A binder at this site must cover a largely helical surface where aromatic and aliphatic side chains lie among charged and polar ones. Burying the oily groups is favorable, but every polar group stripped of water needs a new partner. The target is a transcription activator from Legionella, or possibly one domain of it, and the binder is a nanobody. Every structure and binding effect described here is computed rather than measured.

Target sequence: MLIVPTIEHIEGFTVSGWSVRTQNTDEANEKTAKLPGLWQRFYAGTPAAIATVYGVYSDYESDVNGFYSVTAGVASCYSQTELSTVSIQTGNYLVFHGNGPLPVAVVEIWKRVWDFFKTNRAYNRSYISDFEAYNGSNQVAVYIGFKATYQGASSSHEKH

Starting nanobody: EVQLVESGGGVVQPGGSLRLSCAASGFFNSRDYLYWYRQAAGIERELIASIMYGFFTSYADSVKGRFTISRDNSENTMYLQMNSLRAEDTGLYYCVKDENVSFISLDNDDNEHWGQGTLVTVSS

Computed backbone of the complex, before any changes:
Amino acid sequence: MLIVPTIEHIEGFTVSGWSVRTQNTDEANEKTAKLPGLWQRFYAGTPAAIATVYGVYSDYESDVNGFYSVTAGVASCYSQTELSTVSIQTGNYLVFHGNGPLPVAVVEIWKRVWDFFKTNRAYNRSYISDFEAYNGSNQVAVYIGFKATYQGASSSHEKH
Amino acid sequence: EVQLVESGGGVVQPGGSLRLSCAASGFFNSRDYLYWYRQAAGIERELIASIMYGFFTSYADSVKGRFTISRDNSENTMYLQMNSLRAEDTGLYYCVKDENVSFISLDNDDNEHWGQGTLVTVSS
């Protein structure tokens, strides 16, 4: 049995919070890793039980193998001059849902994301913006921006 | 090669407490994700507690408020304090170290290390 992602159209919106610029090789080294500090700073400043928390991946230098930016934040129009902002682009996203304790729930979603793109050639990641949406302590979804190939995607509508 | 050894399991009455320990032969890096899983007979294993970055914890609803995960990097040891134990907490408890610190990297199945488990029995 396979868990199949859905396709959802997302109207763009802004996420405000704290941002870092990093790469995977830096995250593998304790002295250069930035994601722990990013999330620690975000949670130190954020009231507990209000809104969906986003982890936004953006400004890819190339793909996952280059530099990228990560923003930890909430959807907000509230102006705070010290907060970073990032725009989630309007478009179609492949959406992967998960449920369970963190971080394993989101780790398992990312494993499904990677497996899906290894085995399904109808879709190519766009590397414009991708995001995690956290609702409470145990609900999470990962939204992956993509470009459908004209050969693979046009005929699959009757089978979903 | 990292080896993980759990200890502290045993037989306890309902309402009792136990403290499980997980000792590593190598270092727990501060960036490692550390987990406790449990497996009752005839049931798939269940993730019950996690600690990220040495401080950020998460729990399954079934144990929230009763169990506490912690770690001591200076002793390369992770702990699970189990209070208000119930019969359904009976099972084999595993510690797990996960070295995958970037969610968007390519999948790497070699990043999880599992202990052999310690048995907890809650019986009246």

Residues are numbered sequentially along each chain, not by an antibody scheme. All changes are in the nanobody's binding loops, CDR1 to CDR3, and each mutant is built from and compared with the best design so far.

## Mutant 1: CDR1 and CDR3

Asn29Leu + Phe103Pro + Ile104Asp + Leu106Pro mainly alters CDR3. Binder Phe103 lies against target Val106, Val107 and Trp110, while Ile104 nestles among target Tyr57, Val64, Tyr68 and Trp110, its backbone hydrogen-bonded to Trp114. Leu106 also meets target Trp114, and Asn29 grazes target Glu30.

These changes would seem to lower predicted affinity, and the starting design stays. No reliable bound structure emerges. Lost nonpolar packing is a plausible cause, but no single change can be blamed.

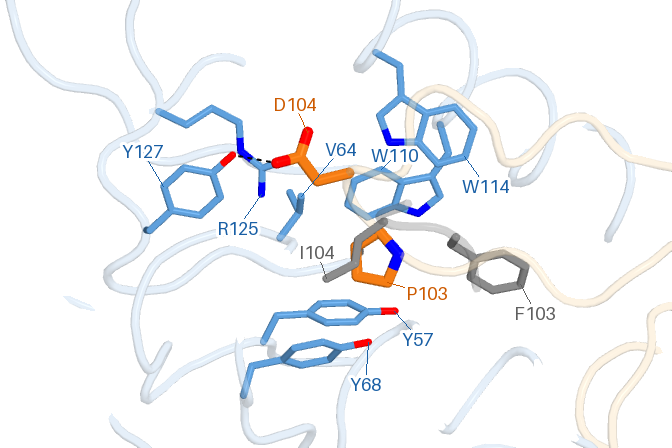
Ile104Asp + Phe103Pro near target Tyr57, Tyr68 and Trp110, with old side chains gray, new ones orange and target residues blue. Only one of the repeated predictions is pictured each time, with dashes for its possible hydrogen bonds; the text counts only contacts that most of the models share.

## Mutant 2: position 104

Ile104Glu alone replaces the isoleucine in that mostly aromatic cluster. Should it be adopted, the target is expected to be held more weakly, so it is set aside. The binder cannot be placed with confidence, probably because burying a carboxylate among those rings costs too much hydration.

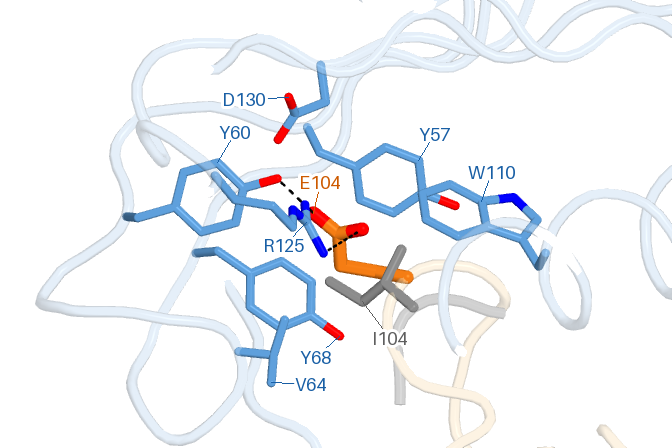
Ile104Glu beside target Tyr57, Val64, Tyr68 and Trp110.

## Mutant 3: position 107

Asp107Phe replaces an aspartate that only brushes target Lys118. This sequence is predicted to bind more loosely and is dropped. Its bound arrangement is uncertain, and so faint an original contact does not explain the loss.

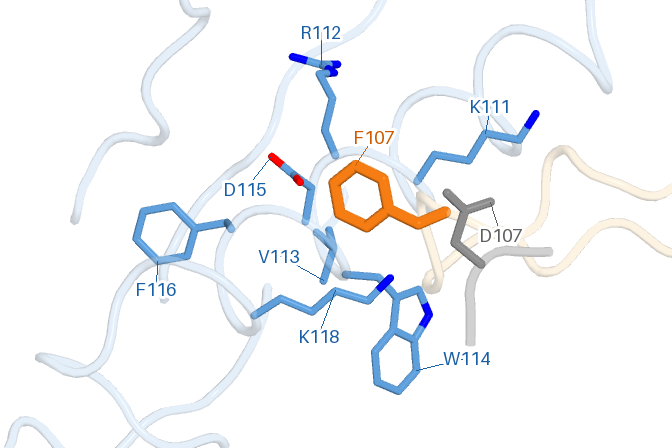
Asp107Phe laid onto the earlier design's pose, near target Trp114 and Lys118.

## Mutant 4: all three loops

In Tyr33Phe + Met52Ile + Phe55Ile + Leu106Pro, the original Tyr33 touches target Pro103 and Val107. Met52, Phe55 and Leu106 rest on target Pro103, Gln40 and Trp114, respectively.

We would expect stronger binding from this mutant, which becomes the best design so far. Each new residue keeps its predecessor's partners. Target Gln40 gains a backbone hydrogen bond with binder Tyr53 and packing from Phe56, and binder Glu112 no longer sits near the like charge of target Glu108. The interface may simply settle better, though the credit cannot be divided.

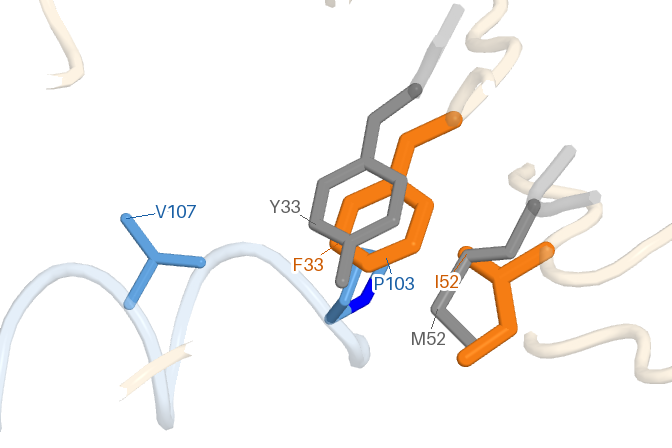
Tyr33Phe + Met52Ile beside target Pro103 and Val107.

## Mutant 5: CDR2 and CDR3

Ile52Pro + Ser58Phe + Phe103Leu + Ile104Pro alters the CDR3 pair around target Trp110, along with Ile52, which touches target Pro103, and Ser58, which hydrogen-bonds to the backbone of target Leu102.

The prediction marks this as probably a far worse binder, with no dependable structure, and it is discarded. Phenylalanine cannot supply serine's hydroxyl, and the prolines may distort both loops.

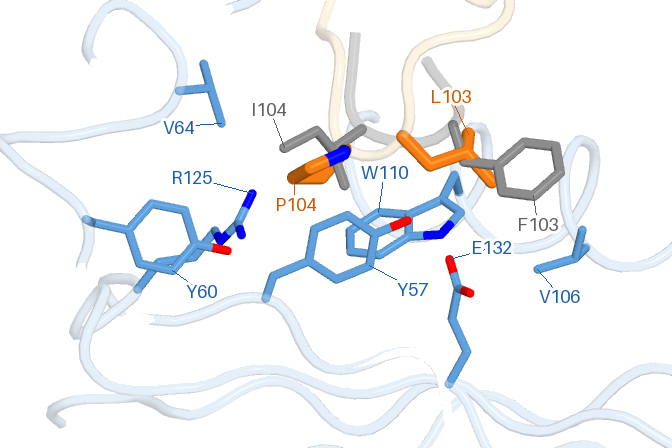
Ile104Pro + Phe103Leu near target Tyr57, Val106 and Trp110.

## Mutant 6: position 103

Phe103Pro by itself replaces the ring lying against target Val106, Val107 and Trp110. It appears to leave computed affinity far lower, so phenylalanine stays. No convincing complex is found. Proline has less reach and restricts the backbone, and either could matter.

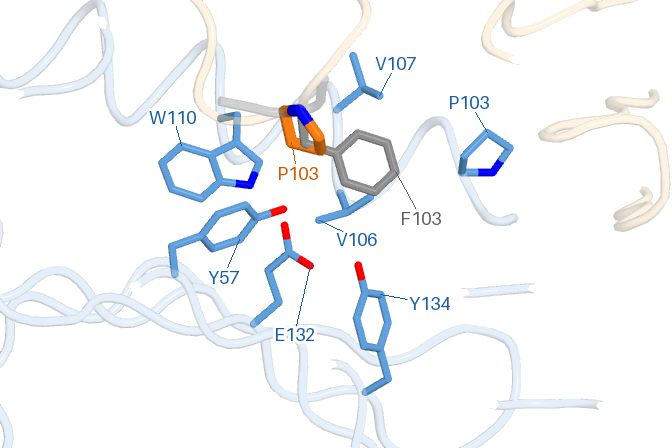
Phe103Pro near target Val106, Val107 and Trp110.

## Mutant 7: position 103

Phe103Tyr adds just a hydroxyl to that same ring. Were it adopted, the modelled grip on the target would be far weaker, and it too is rejected. The new contacts are uncertain, but this nonpolar patch may accommodate the extra length and polarity poorly.

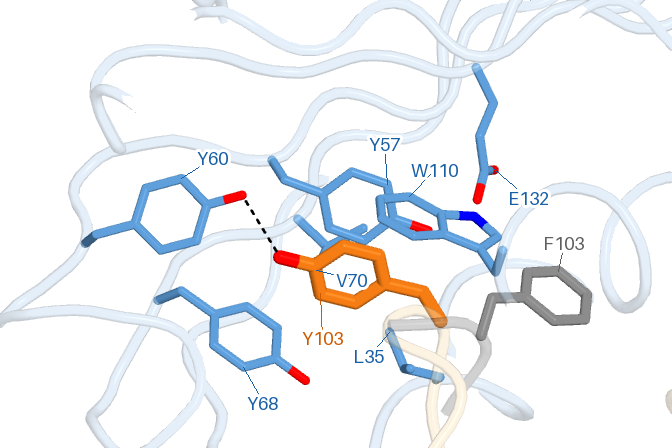
Phe103Tyr near target Tyr57, Trp110 and Glu132.

## Mutant 8: CDR1 and CDR3

Tyr35Trp + Ser102Val + Ile104Trp + Pro106Phe enlarges each residue involved. Tyr35 contacts target Pro103 and Val104, Ser102 hydrogen-bonds to target Tyr68, Ile104 occupies the aromatic cluster, and Pro106 meets target Trp114.

The resulting sequence is predicted to bind far more loosely and is not kept. Without a trustworthy structure, crowding and the loss of serine's hydroxyl remain guesses at the cause.

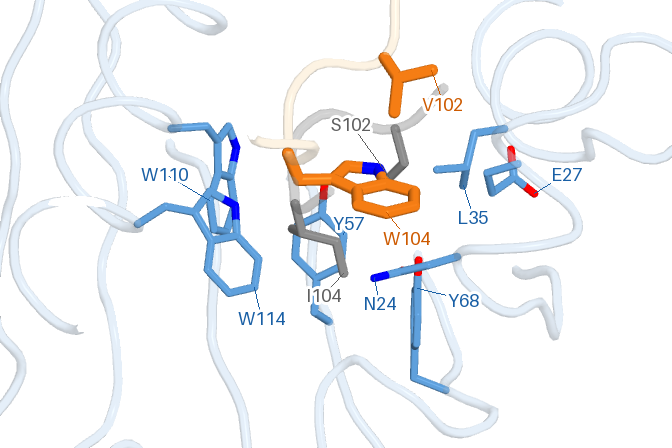
Ile104Trp + Ser102Val near target Asn24, Tyr68 and Trp110.

## Mutant 9: position 101

Val101Thr swaps a methyl for a hydroxyl beside target Asn24, Glu27 and Ala28. We would expect binding about on par with the best design so far, which keeps valine.

Threonine only skims target Pro36. Elsewhere, binder Ile52 gains target Leu102 while Tyr35 loses target Val104, and such exchanges may roughly cancel.

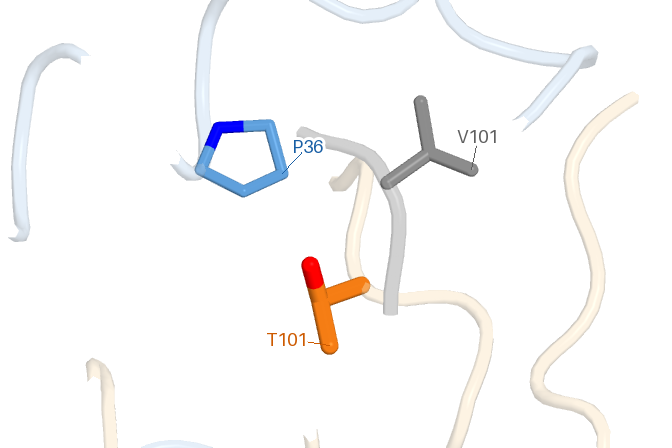
Val101Thr near target Pro36, with the old binder laid onto the new pose.

## Mutant 10: position 53

Tyr53Glu replaces a residue that leans on target Pro36 and Trp39 and makes a backbone hydrogen bond to Gln40. The computed verdict is a far worse binder, so tyrosine remains. No clear binding mode results; presumably a charged, flexible side chain cannot replace a flat ring against proline and tryptophan.

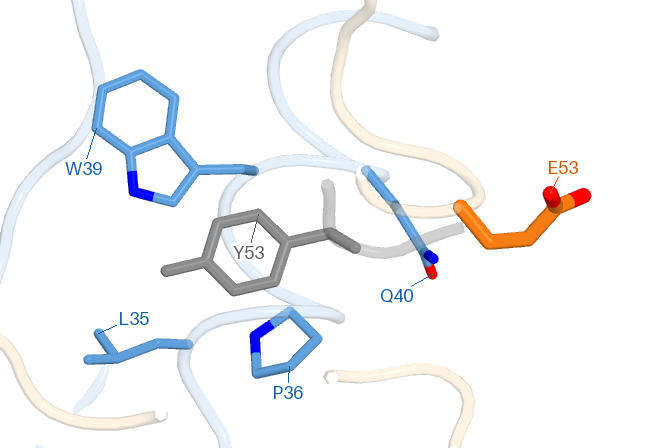
Tyr53Glu laid onto the earlier design's pose, near target Pro36, Trp39 and Gln40.

## Mutant 11: position 31

Arg31Gly removes a long, positive side chain resting on target Ala28. It would seem to raise predicted affinity, and it is carried forward.

The binder shifts, leaving Gly31 in only glancing contact with target Pro36 and Gln40. Asn29 now hydrogen-bonds to target Glu30, Ile52 reaches target Leu102, and Tyr53 reaches target Tyr43, although some other contacts lapse. Glycine's small size or flexibility may let its neighbors seat better.

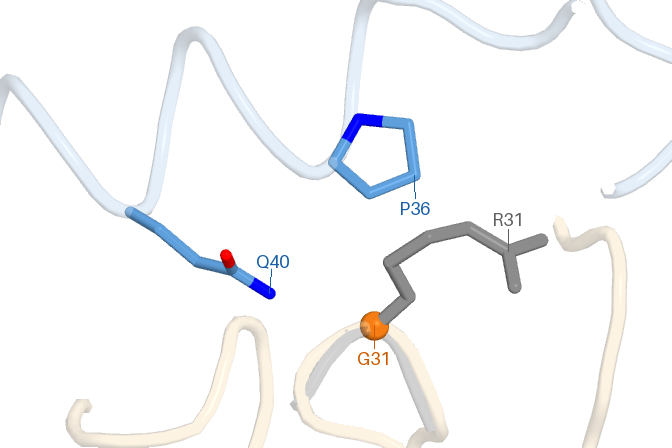
Arg31Gly near target Pro36 and Gln40, with the old binder laid onto the new pose.

## Mutant 12: CDR1 and CDR3

Asn29Arg + Glu99Asn + Phe103Tyr + Asp107Phe alters the charge near target Glu30, which hydrogen-bonds to Asn29 and lies close to the binder's negative Glu99. Phe103 touches target Pro103, Val106, Val107 and Trp110, while Asp107 has no regular partner.

If these changes are adopted, the target is expected to be held more weakly, so none is retained. Arg29 forms a salt bridge with target Glu30, Asn99 makes no lasting contact, and Phe107 meets target Trp114. Tyr103 hydrogen-bonds to target Trp39 but leaves Trp110. Mutant 7 makes that tyrosine a suspect, though Asp107Phe also fares poorly alone.

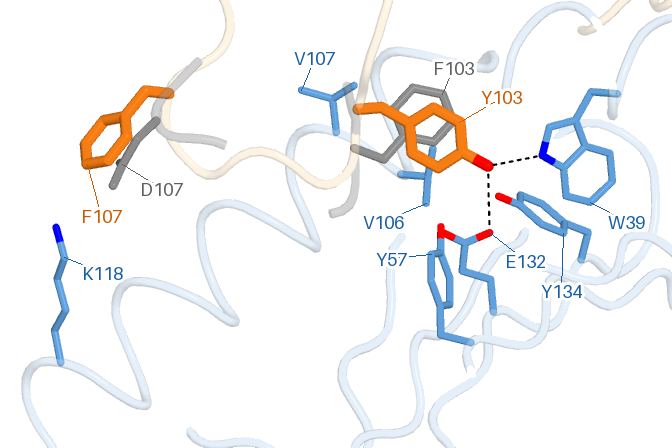
Phe103Tyr + Asp107Phe near target Trp39, Val107, Lys118 and Glu132.

## Mutant 13: all three loops

In Ser30Thr + Ile52Leu + Ser58Thr + Ile104Glu, the original Ser30 makes a backbone hydrogen bond to target Gln40. Ile52 and Ser58 share the target stretch from Pro101 to Pro103, and Ile104 touches target Tyr57, Tyr68 and Trp110.

This sequence is modelled as binding far more loosely, without a well-defined complex, and is dropped. Given mutant 2, the glutamate probably contributes, but the milder changes may add to the damage.

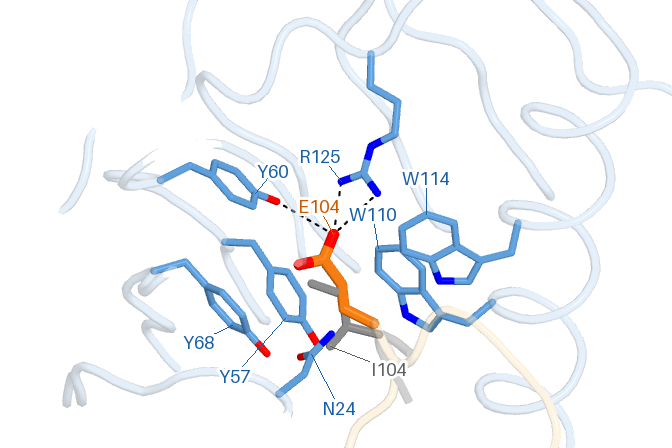
Ile104Glu near target Tyr57, Tyr68 and Trp110.

## Mutant 14: CDR1 and CDR3

Ser30Thr + Ile104Val + Ser105Phe + Asp107Pro again alters the partners of target Gln40 and the aromatic cluster. Ser105 scarcely reaches target Asn24, and Asp107 has no consistent contact.

We would expect much weaker binding, and the mutant is passed over. Thr30, Phe105 and Pro107 lie against target Gln40, Asn24 and Lys111, respectively. Val104 gains a backbone hydrogen bond to target Trp114 but misses Tyr68, and binder Ile52 loses target Leu102. The added contacts may not repay the lost nonpolar packing.

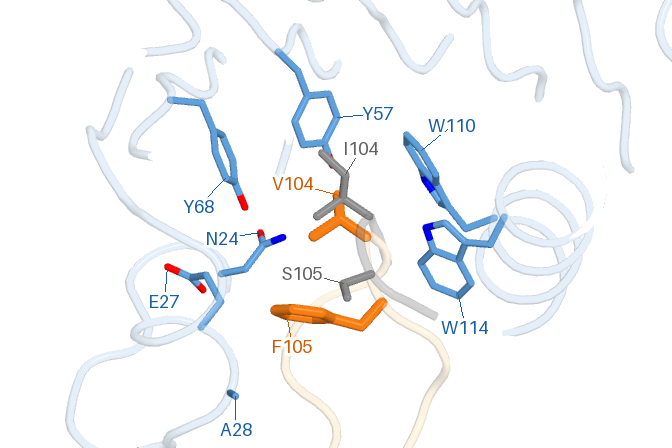
Ile104Val + Ser105Phe near target Asn24, Tyr57, Tyr68 and Trp110.

## Mutant 15: position 29

Asn29Lys puts a positive charge where asparagine hydrogen-bonds to target Glu30. By prediction this is probably a worse binder, so asparagine stays.

Lysine lies against the glutamate without forming a salt bridge, and binder Tyr53 loses target Tyr43 amid other rearrangements. Opposite charges may gain little here, since Arg29 does form the bridge and does not rescue mutant 12.

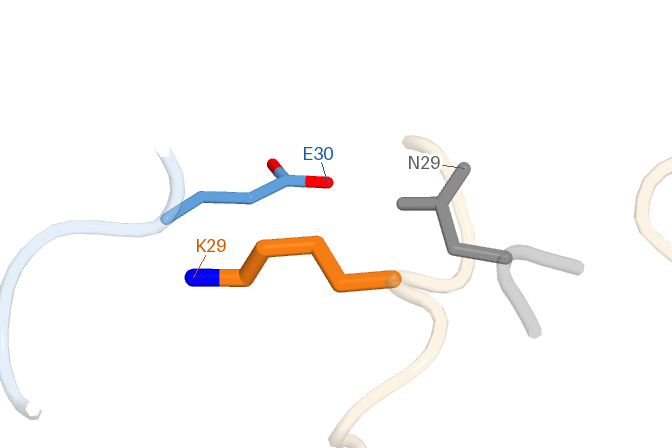
Asn29Lys beside target Glu30.

## Mutant 16: position 52

Ile52Phe places a ring where isoleucine touches target Leu102 and Pro103. It appears to leave computed affinity higher, giving a new best design so far.

Phenylalanine keeps both partners as the binder shifts. Ser30 gains hydrogen bonds to target Glu30 and Phe33 regains target Val107, while Asn29 and Ser50 give up hydrogen bonds to the target. The broader side chain may cover this nonpolar patch more fully.

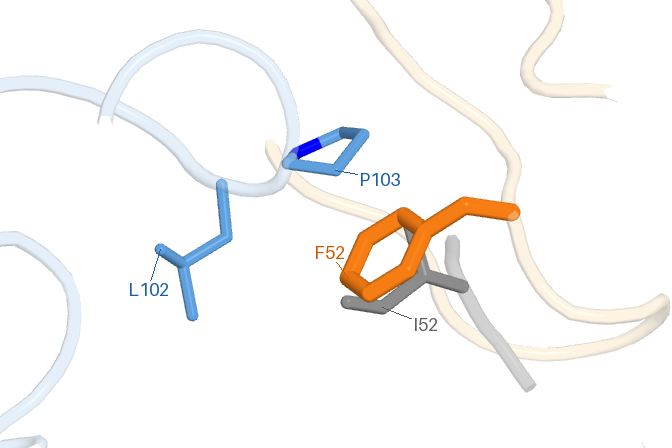
Ile52Phe beside target Leu102 and Pro103.

## Mutant 17: position 33

Phe33Leu exchanges the ring on target Pro103 and Val107 for a branched side chain. Should it be adopted, the predicted hold on the target becomes far weaker, so phenylalanine is kept.

Leucine touches target Val104 and Val107 but not Pro103. Binder Tyr35 also loses that proline, and Phe52 loses target Leu102. The ring likely organizes its neighbors' packing, and a new salt bridge from binder Asp98 to target Lys111 apparently cannot compensate.

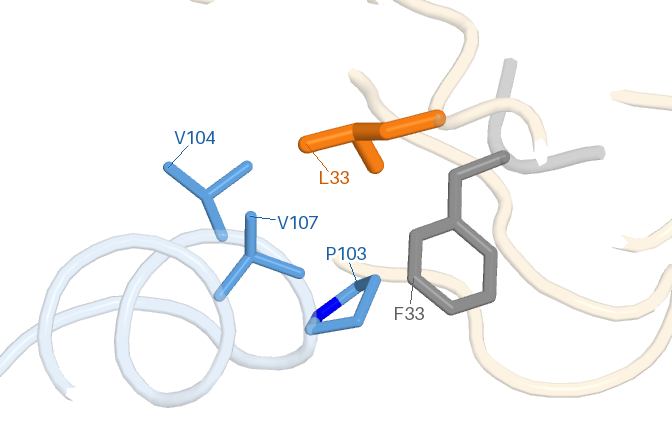
Phe33Leu beside target Pro103, Val104 and Val107.

## Mutant 18: position 105

Ser105Pro replaces a serine that now hydrogen-bonds to target Asn24 and, through its backbone, to target Trp114. This sequence is predicted to bind more loosely and is not carried forward.

Proline merely rests on target Asn24, and binder Pro106 loses target Val64. The missing hydrogen bonds and a stiffer loop are plausible reasons.

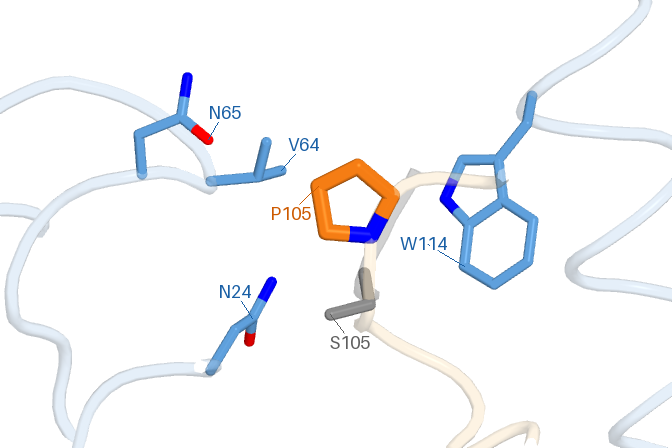
Ser105Pro near target Asn24, Val64 and Trp114.

## What the predictions favor

The best design overall is mutant 16, which is predicted to bind far better than the start and differs from it by Arg31Gly + Tyr33Phe + Met52Phe + Phe55Ile + Leu106Pro. Its interface is modelled with confidence, although binder Glu112 again lies near target Glu108.

Final nanobody: EVQLVESGGGVVQPGGSLRLSCAASGFFNSGDFLYWYRQAAGIERELIASIFYGIFTSYADSVKGRFTISRDNSENTMYLQMNSLRAEDTGLYYCVKDENVSFISPDNDDNEHWGQGTLVTVSS

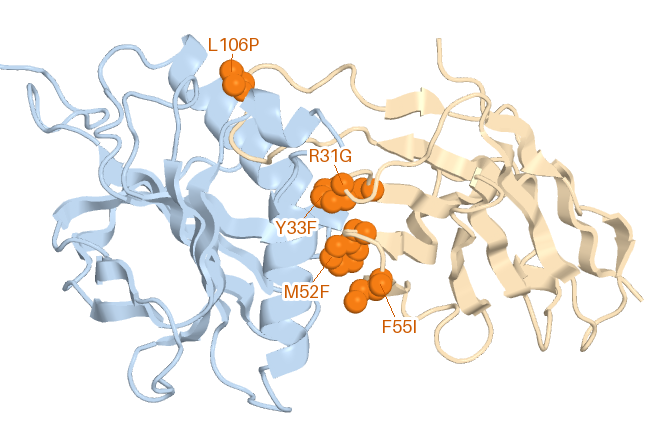
The final complex, with the target pale blue, the binder pale orange and side chains that differ from the start as orange spheres.

The predictions favor closely fitted nonpolar side chains across this site. Around target Trp110, they prefer binder Phe103 and Ile104, with Pro106 accepted against target Trp114. Around target Pro103, they prefer phenylalanine at binder positions 33 and 52, alongside Tyr35. Against target Pro36 and Trp39, they favor the ring of binder Tyr53. Serines at binder positions 30, 58, 102 and 105 supply hydrogen bonds, though only Ser105 is tested alone, and glycine suits position 31 better than arginine.

They disfavor glutamate at binder positions 53 and 104, proline at 103 and 105, lysine at 29 and phenylalanine at 107. Even conservative changes such as Phe103Tyr and Phe33Leu carry large predicted costs, so this target appears to ask for the matching shape as well as a hydrophobic side chain.